The binder covered the exposed face of a set of β-strands in a carboxypeptidase regulatory-like domain-containing protein from a Planctomycetaceae bacterium. Valine, isoleucine and methionine side chains formed a nonpolar center, bordered by loops, a short helix and several acidic residues. All structures and binding outcomes here are predictions, with no affinity measurements behind them.

Target sequence: MRTLRFLSLTLLTLSLGGCGGGPNDSVTVAPVSGVVKLDGSPLPDAVITFYPEKGPTGIGMGDSSGAFIVKTNGQKGAPVGKCKVTVVAANQAGEVPEMDGNEAEYAKKTRLNAKYSSPETTDLIIDVTAEGNQNLQLDLDT

Starting binder, a 64-residue minibinder: DEEDEEKKKKILEKIREVIREIRRVGNRDIKKAEKLIEELAYLIGVFRYYAPEDDREELEEALS

The binder had three helices. Its second laid Ile37, Leu40, Ala41 and Ile44 across the patch formed by the target's Val47, Thr49, Met61 and Val88. Binder Ile22 on the first helix and Leu63 on the third met the target's Ile59. This sequence was the initial working design, against which changes were judged until something improved on it.

The first design combined Arg23Tyr, Ala41Met, Arg48Tyr and Tyr49Gln, and was predicted to diminish binding. On the binder's second helix, Met41 reached beyond the target's Val88 to Val47, Ala89 and Ala90, while Tyr48 could not keep arginine's salt bridge to the target's Asp45. Binder Tyr23 gained contacts and Gln49 stayed on the target's Val96, but the pose shifted. The long methionine may have crowded the interface.

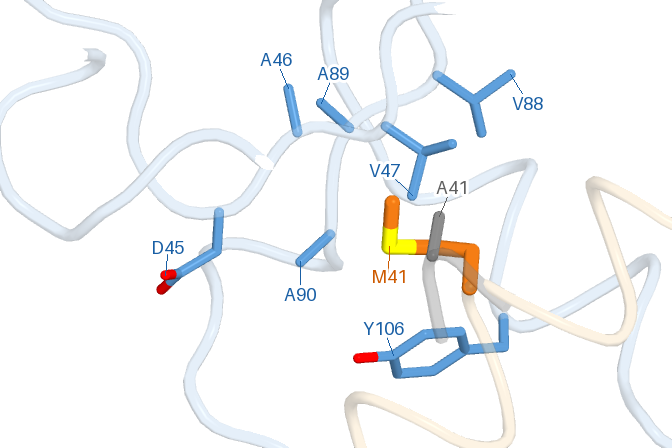
Ala41Met near the target's Val47, Val88, Ala89 and Ala90, with the old side chain gray, the new one orange and target residues blue. Each close-up shows one of several predicted models, with close polar atoms joined by dashes; only those that persist from model to model count as bonds in the text.

Glu34Asp, Glu39Pro, Tyr42Gly and Ile44Tyr, all on the second helix, were together predicted to be neutral, and the working design stayed. Asp34 preserved the hydrogen bond to the target's Ser118, and Pro39 removed a negative charge beside the target's Glu103. Gly42 gave up the ring's packing on the target's Pro97 and Tyr106, whereas Tyr44 added a hydrogen bond to the target's Gly62 backbone. Gains and losses may have canceled.

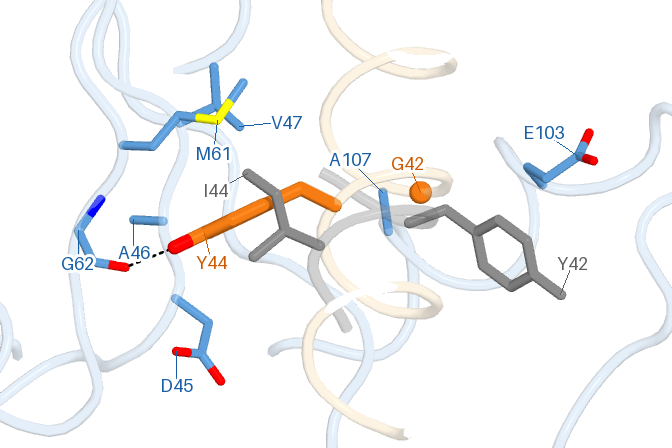
Ile44Tyr and Tyr42Gly with the target's Asp45, Val47, Met61, Gly62 and Glu103.

Tyr42Phe with Tyr50Phe was predicted to leave binding about the same, and was not kept. Phe42 still lay against the target's Pro97 and Tyr106, though no longer Glu103, and binder position 50 lost only a glancing contact with the target's Val96. Neither hydroxyl appeared important here.

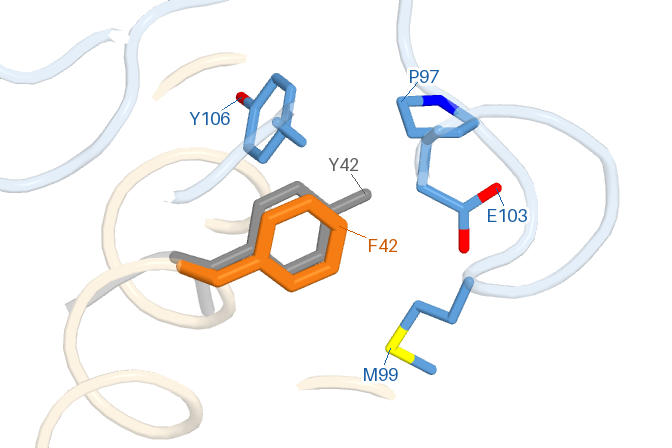
Tyr42Phe beside the target's Pro97, Glu103 and Tyr106.

For Glu38Ala, Leu40Val, Arg48Lys and Glu60Asp, the prediction was neutral, so the working design stood. The shorter Ala38 and Val40 only grazed the target's Val88 and Val47, and Asp60 lost a backbone hydrogen bond to the target's Lys71. Lys48 maintained the salt bridge to the target's Asp45. In a shifted pose, binder Lys31 paired with the target's Glu120, perhaps offsetting the losses, which included binder Arg56's salt bridge to the target's Asp63.

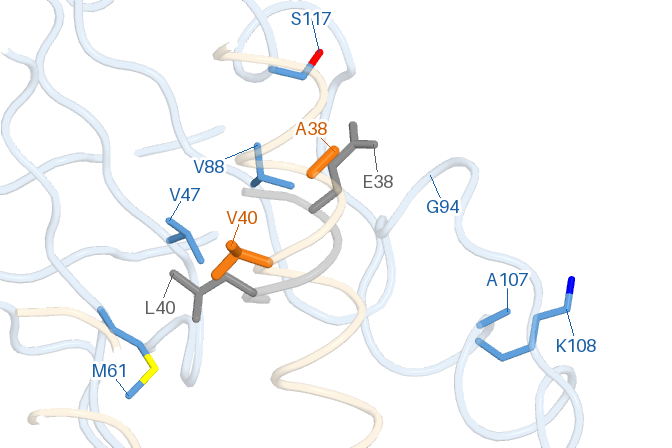
Glu38Ala and Leu40Val with the target's Val47, Met61 and Val88.

Leu59Ala and Leu63Ile, on the third helix, were predicted to be deleterious. Ala59 rested on the target's Met61, which the leucine had only brushed. Ile63 also touched that methionine but traded the target's Ile59 for Gly60. Isoleucine branches closer to the backbone than leucine and may have fitted less well, although the two changes were not separated.

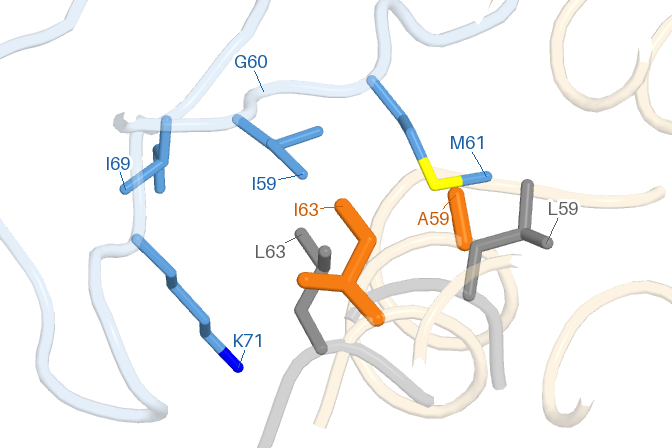
Leu63Ile and Leu59Ala over the target's Ile59, Gly60 and Met61.

Pairing Ala41Leu with Gly45Ala was predicted to diminish binding. Leu41 spread from the target's Val88 onto Val47, Ala89 and Ala90, and Ala45 met the target's Tyr106. The pose moved, and binder Asn27 lost its hydrogen bond to the target's Gly55. As with methionine, extra bulk at binder position 41 may have displaced the helix despite adding local contacts.

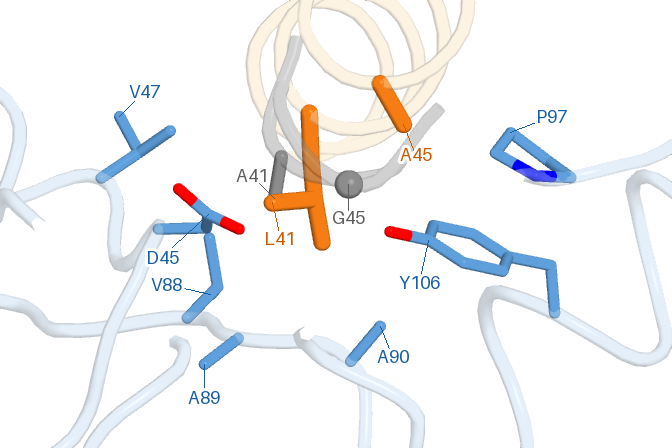
Ala41Leu and Gly45Ala near the target's Val47, Val88, Ala90 and Tyr106.

The design with Ile22Trp, Glu34Arg, Ala41Glu and Tyr49Phe was predicted to be strongly deleterious. Its placement on the target was too uncertain for new contacts to be read. A carboxylate where Ala41 had met the target's Val88 would be costly to bury, and tryptophan might not fit where Ile22 had met the target's Ile59, but both explanations remained conjecture.

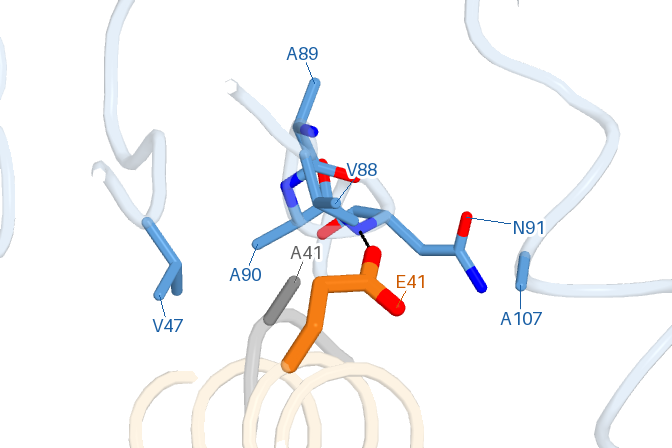
Ala41Glu with the target's Val47, Val88, Ala89 and Ala90.

Glu34Asp, Glu39Gln, Tyr42Asp and Asp55Ser were predicted to diminish binding as a set. Asp34 hydrogen-bonded to the target's Tyr51 and Ser118, while Gln39 and Ser55 made no lasting contact. Asp42 exchanged aromatic packing for a hydrogen bond to the target's Asn91. Since a design with Gly42 had been neutral, adding a negative charge near the target's Glu103 seemed a likelier problem than losing the ring alone.

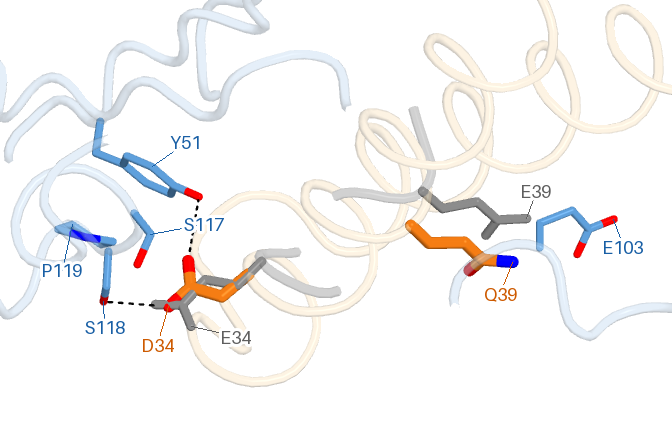
Glu34Asp and Glu39Gln with the target's Tyr51, Glu103, Ser118 and Pro119.

Asn27Gln and Glu39Arg were predicted to boost binding greatly, and the result became the working design. In the loop after the binder's first helix, Gln27 retained asparagine's hydrogen bonds to the backbone of the target's Pro52 and Gly55, and its longer side chain also packed against the target's Tyr51 and Thr57. Arg39 replaced a repelling charge and lay against the target's Glu103, though without a modeled salt bridge. Both made chemical sense, but their shares of the gain were unknown.

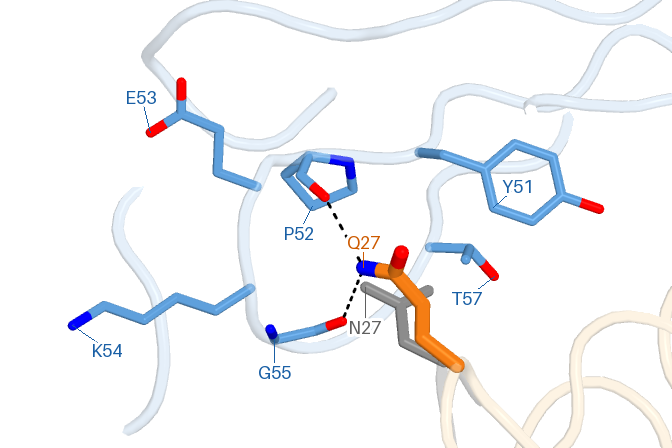
Asn27Gln beside the target's Tyr51, Pro52, Gly55 and Thr57.

On that new background, Arg23Asn, Ile37Phe, Arg39Val and Asp55Asn were predicted to diminish binding sharply. Asn23 largely withdrew from the target's Asn73, and Asn55 remained out of contact. Phe37 swapped the target's Val88 for Ile59, which binder Ile22 no longer reached, suggesting that the ring intruded on its neighbor. Val39 still touched the target's Glu103 but offered no complementary charge.

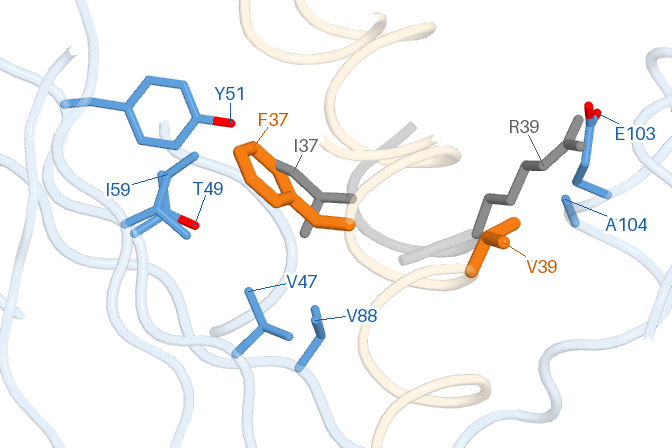
Ile37Phe and Arg39Val with the target's Val47, Thr49, Ile59, Val88 and Glu103.

Lys10Glu, Ile19Val, Gln27Lys and Asp55Glu were predicted to be highly deleterious. Lys27 hydrogen-bonded to the backbone of the target's Pro52 and Glu53, but lost the bond to Gly55 and the packing on Tyr51 and Thr57. On the first helix, the shorter Val19 fell away from the target's Met61. Binder positions 10 and 55 had no stable contacts before or after, making the other two changes likelier causes.

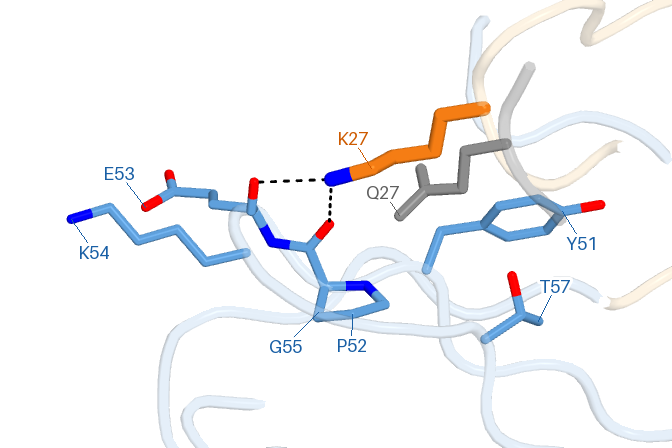
Gln27Lys among the target's Tyr51, Pro52, Glu53, Gly55 and Thr57.

With Gln27Met, Arg48Gln, Leu59Phe and Glu60Asp, binding was predicted to diminish greatly. The binder took a different pose, in which Met27, Phe59 and Asp60 had no persistent contacts and Gln48 lay on the target's Ile59 instead of pairing with Asp45. Methionine lacks glutamine's hydrogen-bonding amide, and glutamine lacks arginine's charge, so the binder may have lost anchors at both ends of its second helix.

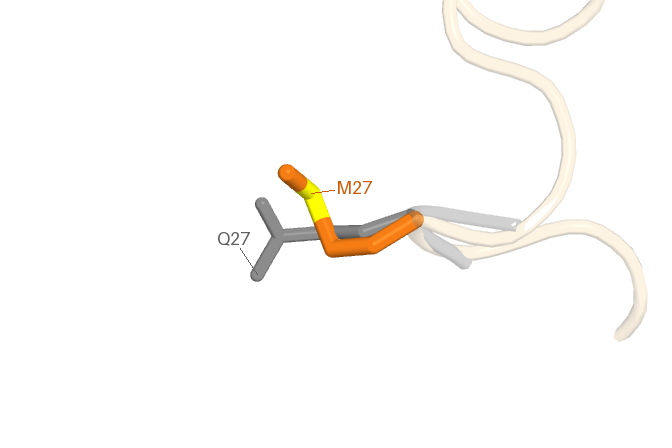
Gln27Met, with the old binder laid onto the new pose and no target residue close enough to be drawn.

Lys14Val, Tyr50Trp, Leu59Gln and Leu63Phe were predicted to be markedly deleterious. Val14 lost lysine's contact with the target's Met99, and Trp50 merely skimmed the target's Asp100. Polar Gln59 left the target's Met61, while Phe63 held that methionine but lost the target's Ile59. Poorer nonpolar packing along the third helix was a plausible cause.

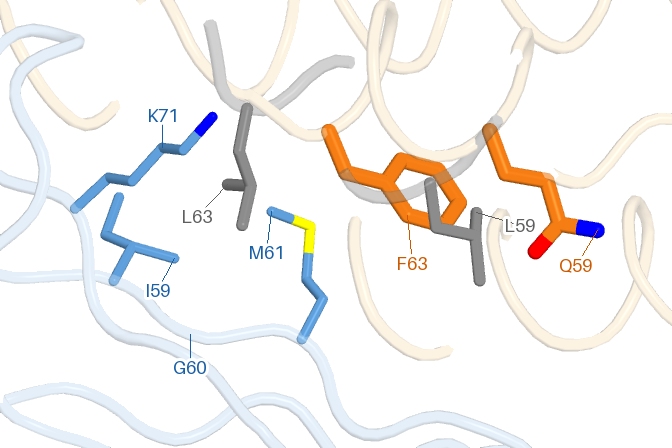
Leu63Phe and Leu59Gln near the target's Ile59, Met61 and Lys71.

Combining Gln27Asn, Glu34Gln, Val46Trp and Leu63Val was predicted to diminish binding severely. Asn27 kept only the hydrogen bond to the target's Gly55, Gln34 exchanged the target's Ser118 for Tyr51 and the Ser117 backbone, and Val63 no longer reached the target's Ile59. Trp46 gained packing along the target's loop from Ala93 to Pro97, apparently without compensating. With so many changes, this was no clean test of reverting binder position 27.

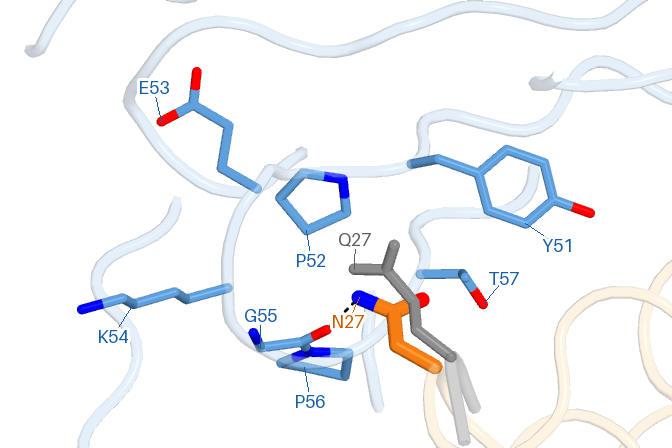
Gln27Asn beside the target's Tyr51, Pro52, Gly55 and Thr57.

Ile44Leu, Gly45Ser, Glu53Asp and Ser64Asn were predicted to be beneficial, and all were carried into the working design. Leu44 kept isoleucine's contacts with the target's Asp45 and Met61, Ser45 lightly touched the target's Ala90, and Asp53 stayed clear of the target. At the binder's C-terminus, Asn64 formed a hydrogen bond to the target's Lys71, which serine had scarcely reached. That bond may have helped, as may binder Ile15 settling on the target's Met61, but no change was isolated.

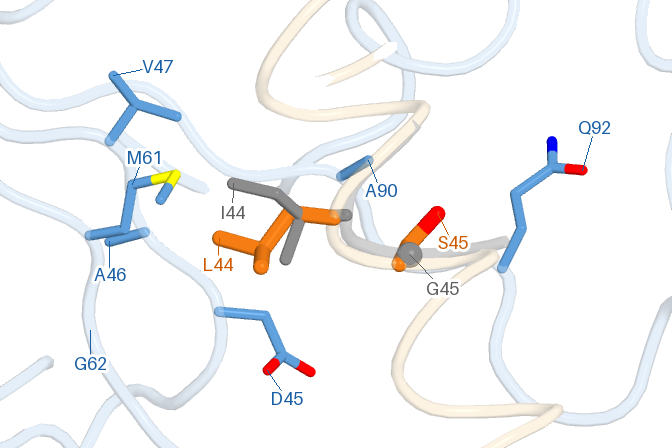
Ile44Leu and Gly45Ser with the target's Asp45, Val47, Met61 and Ala90.

Glu34Thr, Ile37Val, Glu38Lys and Ala62Glu were predicted to diminish binding. Thr34 lost the hydrogen bond to the target's Ser118, and the smaller Val37 lost the target's Thr49. Lys38 moved from the target's Ala107 and Lys108 to Val88, possibly repelled by the like charge, while Glu62 made no stable contact. Binder Ile15 and Leu59 also left the target's Met61, suggesting looser packing overall.

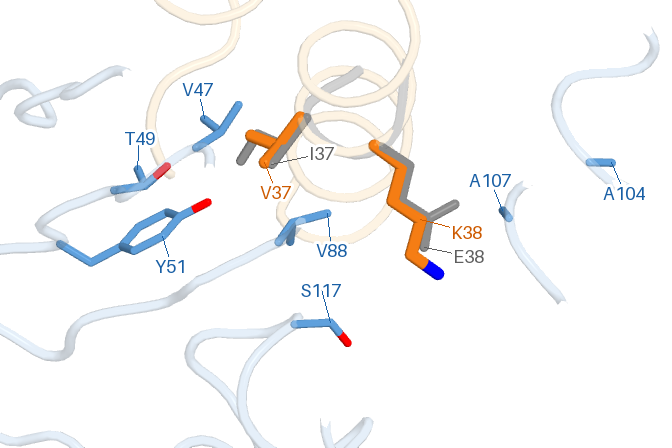
Ile37Val and Glu38Lys with the target's Val47, Thr49, Val88 and Ala107.

Ile30Met with Leu63Ile was predicted to be strongly deleterious. At the start of the second helix, flexible Met30 only grazed the target's Tyr51 and Pro119, where isoleucine had packed. Ile63 kept the target's Met61 and Lys71 but again lost Ile59. Both chemically mild changes thus gave up nonpolar contact, and either could have contributed.

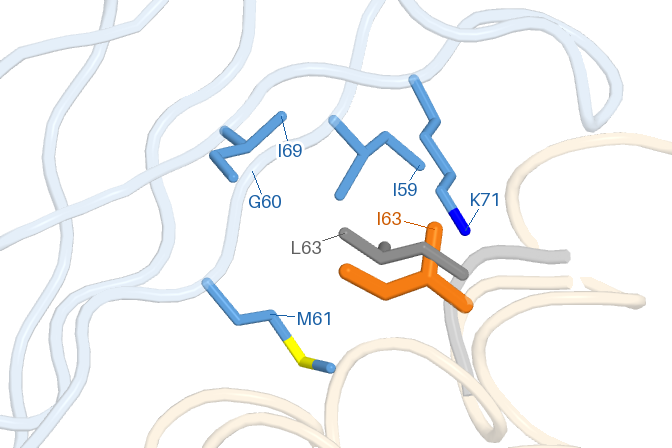
Leu63Ile near the target's Ile59, Met61 and Lys71.

The best design overall carried Asn27Gln, Glu39Arg, Ile44Leu, Gly45Ser, Glu53Asp and Ser64Asn. It was predicted to bind far better than the starting binder, with a confidently modeled interface.

Final binder: DEEDEEKKKKILEKIREVIREIRRVGQRDIKKAEKLIERLAYLLSVFRYYAPDDDREELEEALN

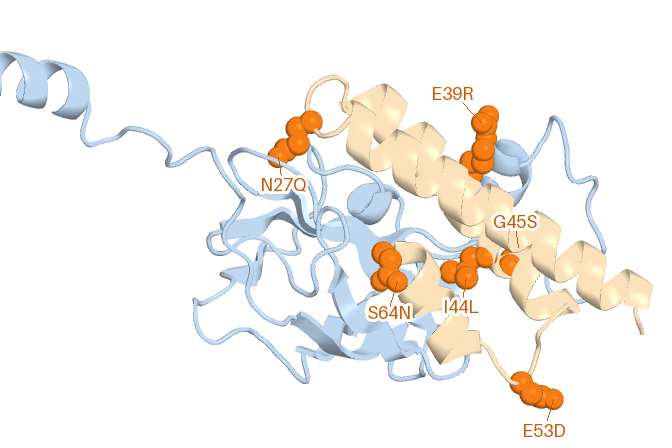
The whole final complex, with the target pale blue, the binder pale orange and side chains that differ from the start as orange spheres.

Most changes came in groups, so preferences at single positions remained inferences. Over the target's Val47, Ile59, Met61 and Val88, the predictions favored closely fitted aliphatic side chains: binder Ile19, Ile22, Ile37, Leu44, Leu59 and Leu63, with Ile30 against the target's Tyr51 and Pro119. Binder position 41 did best as alanine. Every design that enlarged it, or replaced Ile37 or Leu63, was predicted to bind less well. Binder positions 40 and 44 appeared more forgiving, as did position 42 unless it was made acidic.

Around that center, the predictions favored binder Gln27 for the target's Pro52 and Gly55 backbone, Glu34 or aspartate for the target's Ser118, and Asn64 for the target's Lys71. They also favored positive charge facing the target's acids, with binder Arg39 at Glu103 and Arg48 or lysine at Asp45. They argued against bulk or charge over the target's Val88, and against giving up these polar anchors for extra packing elsewhere.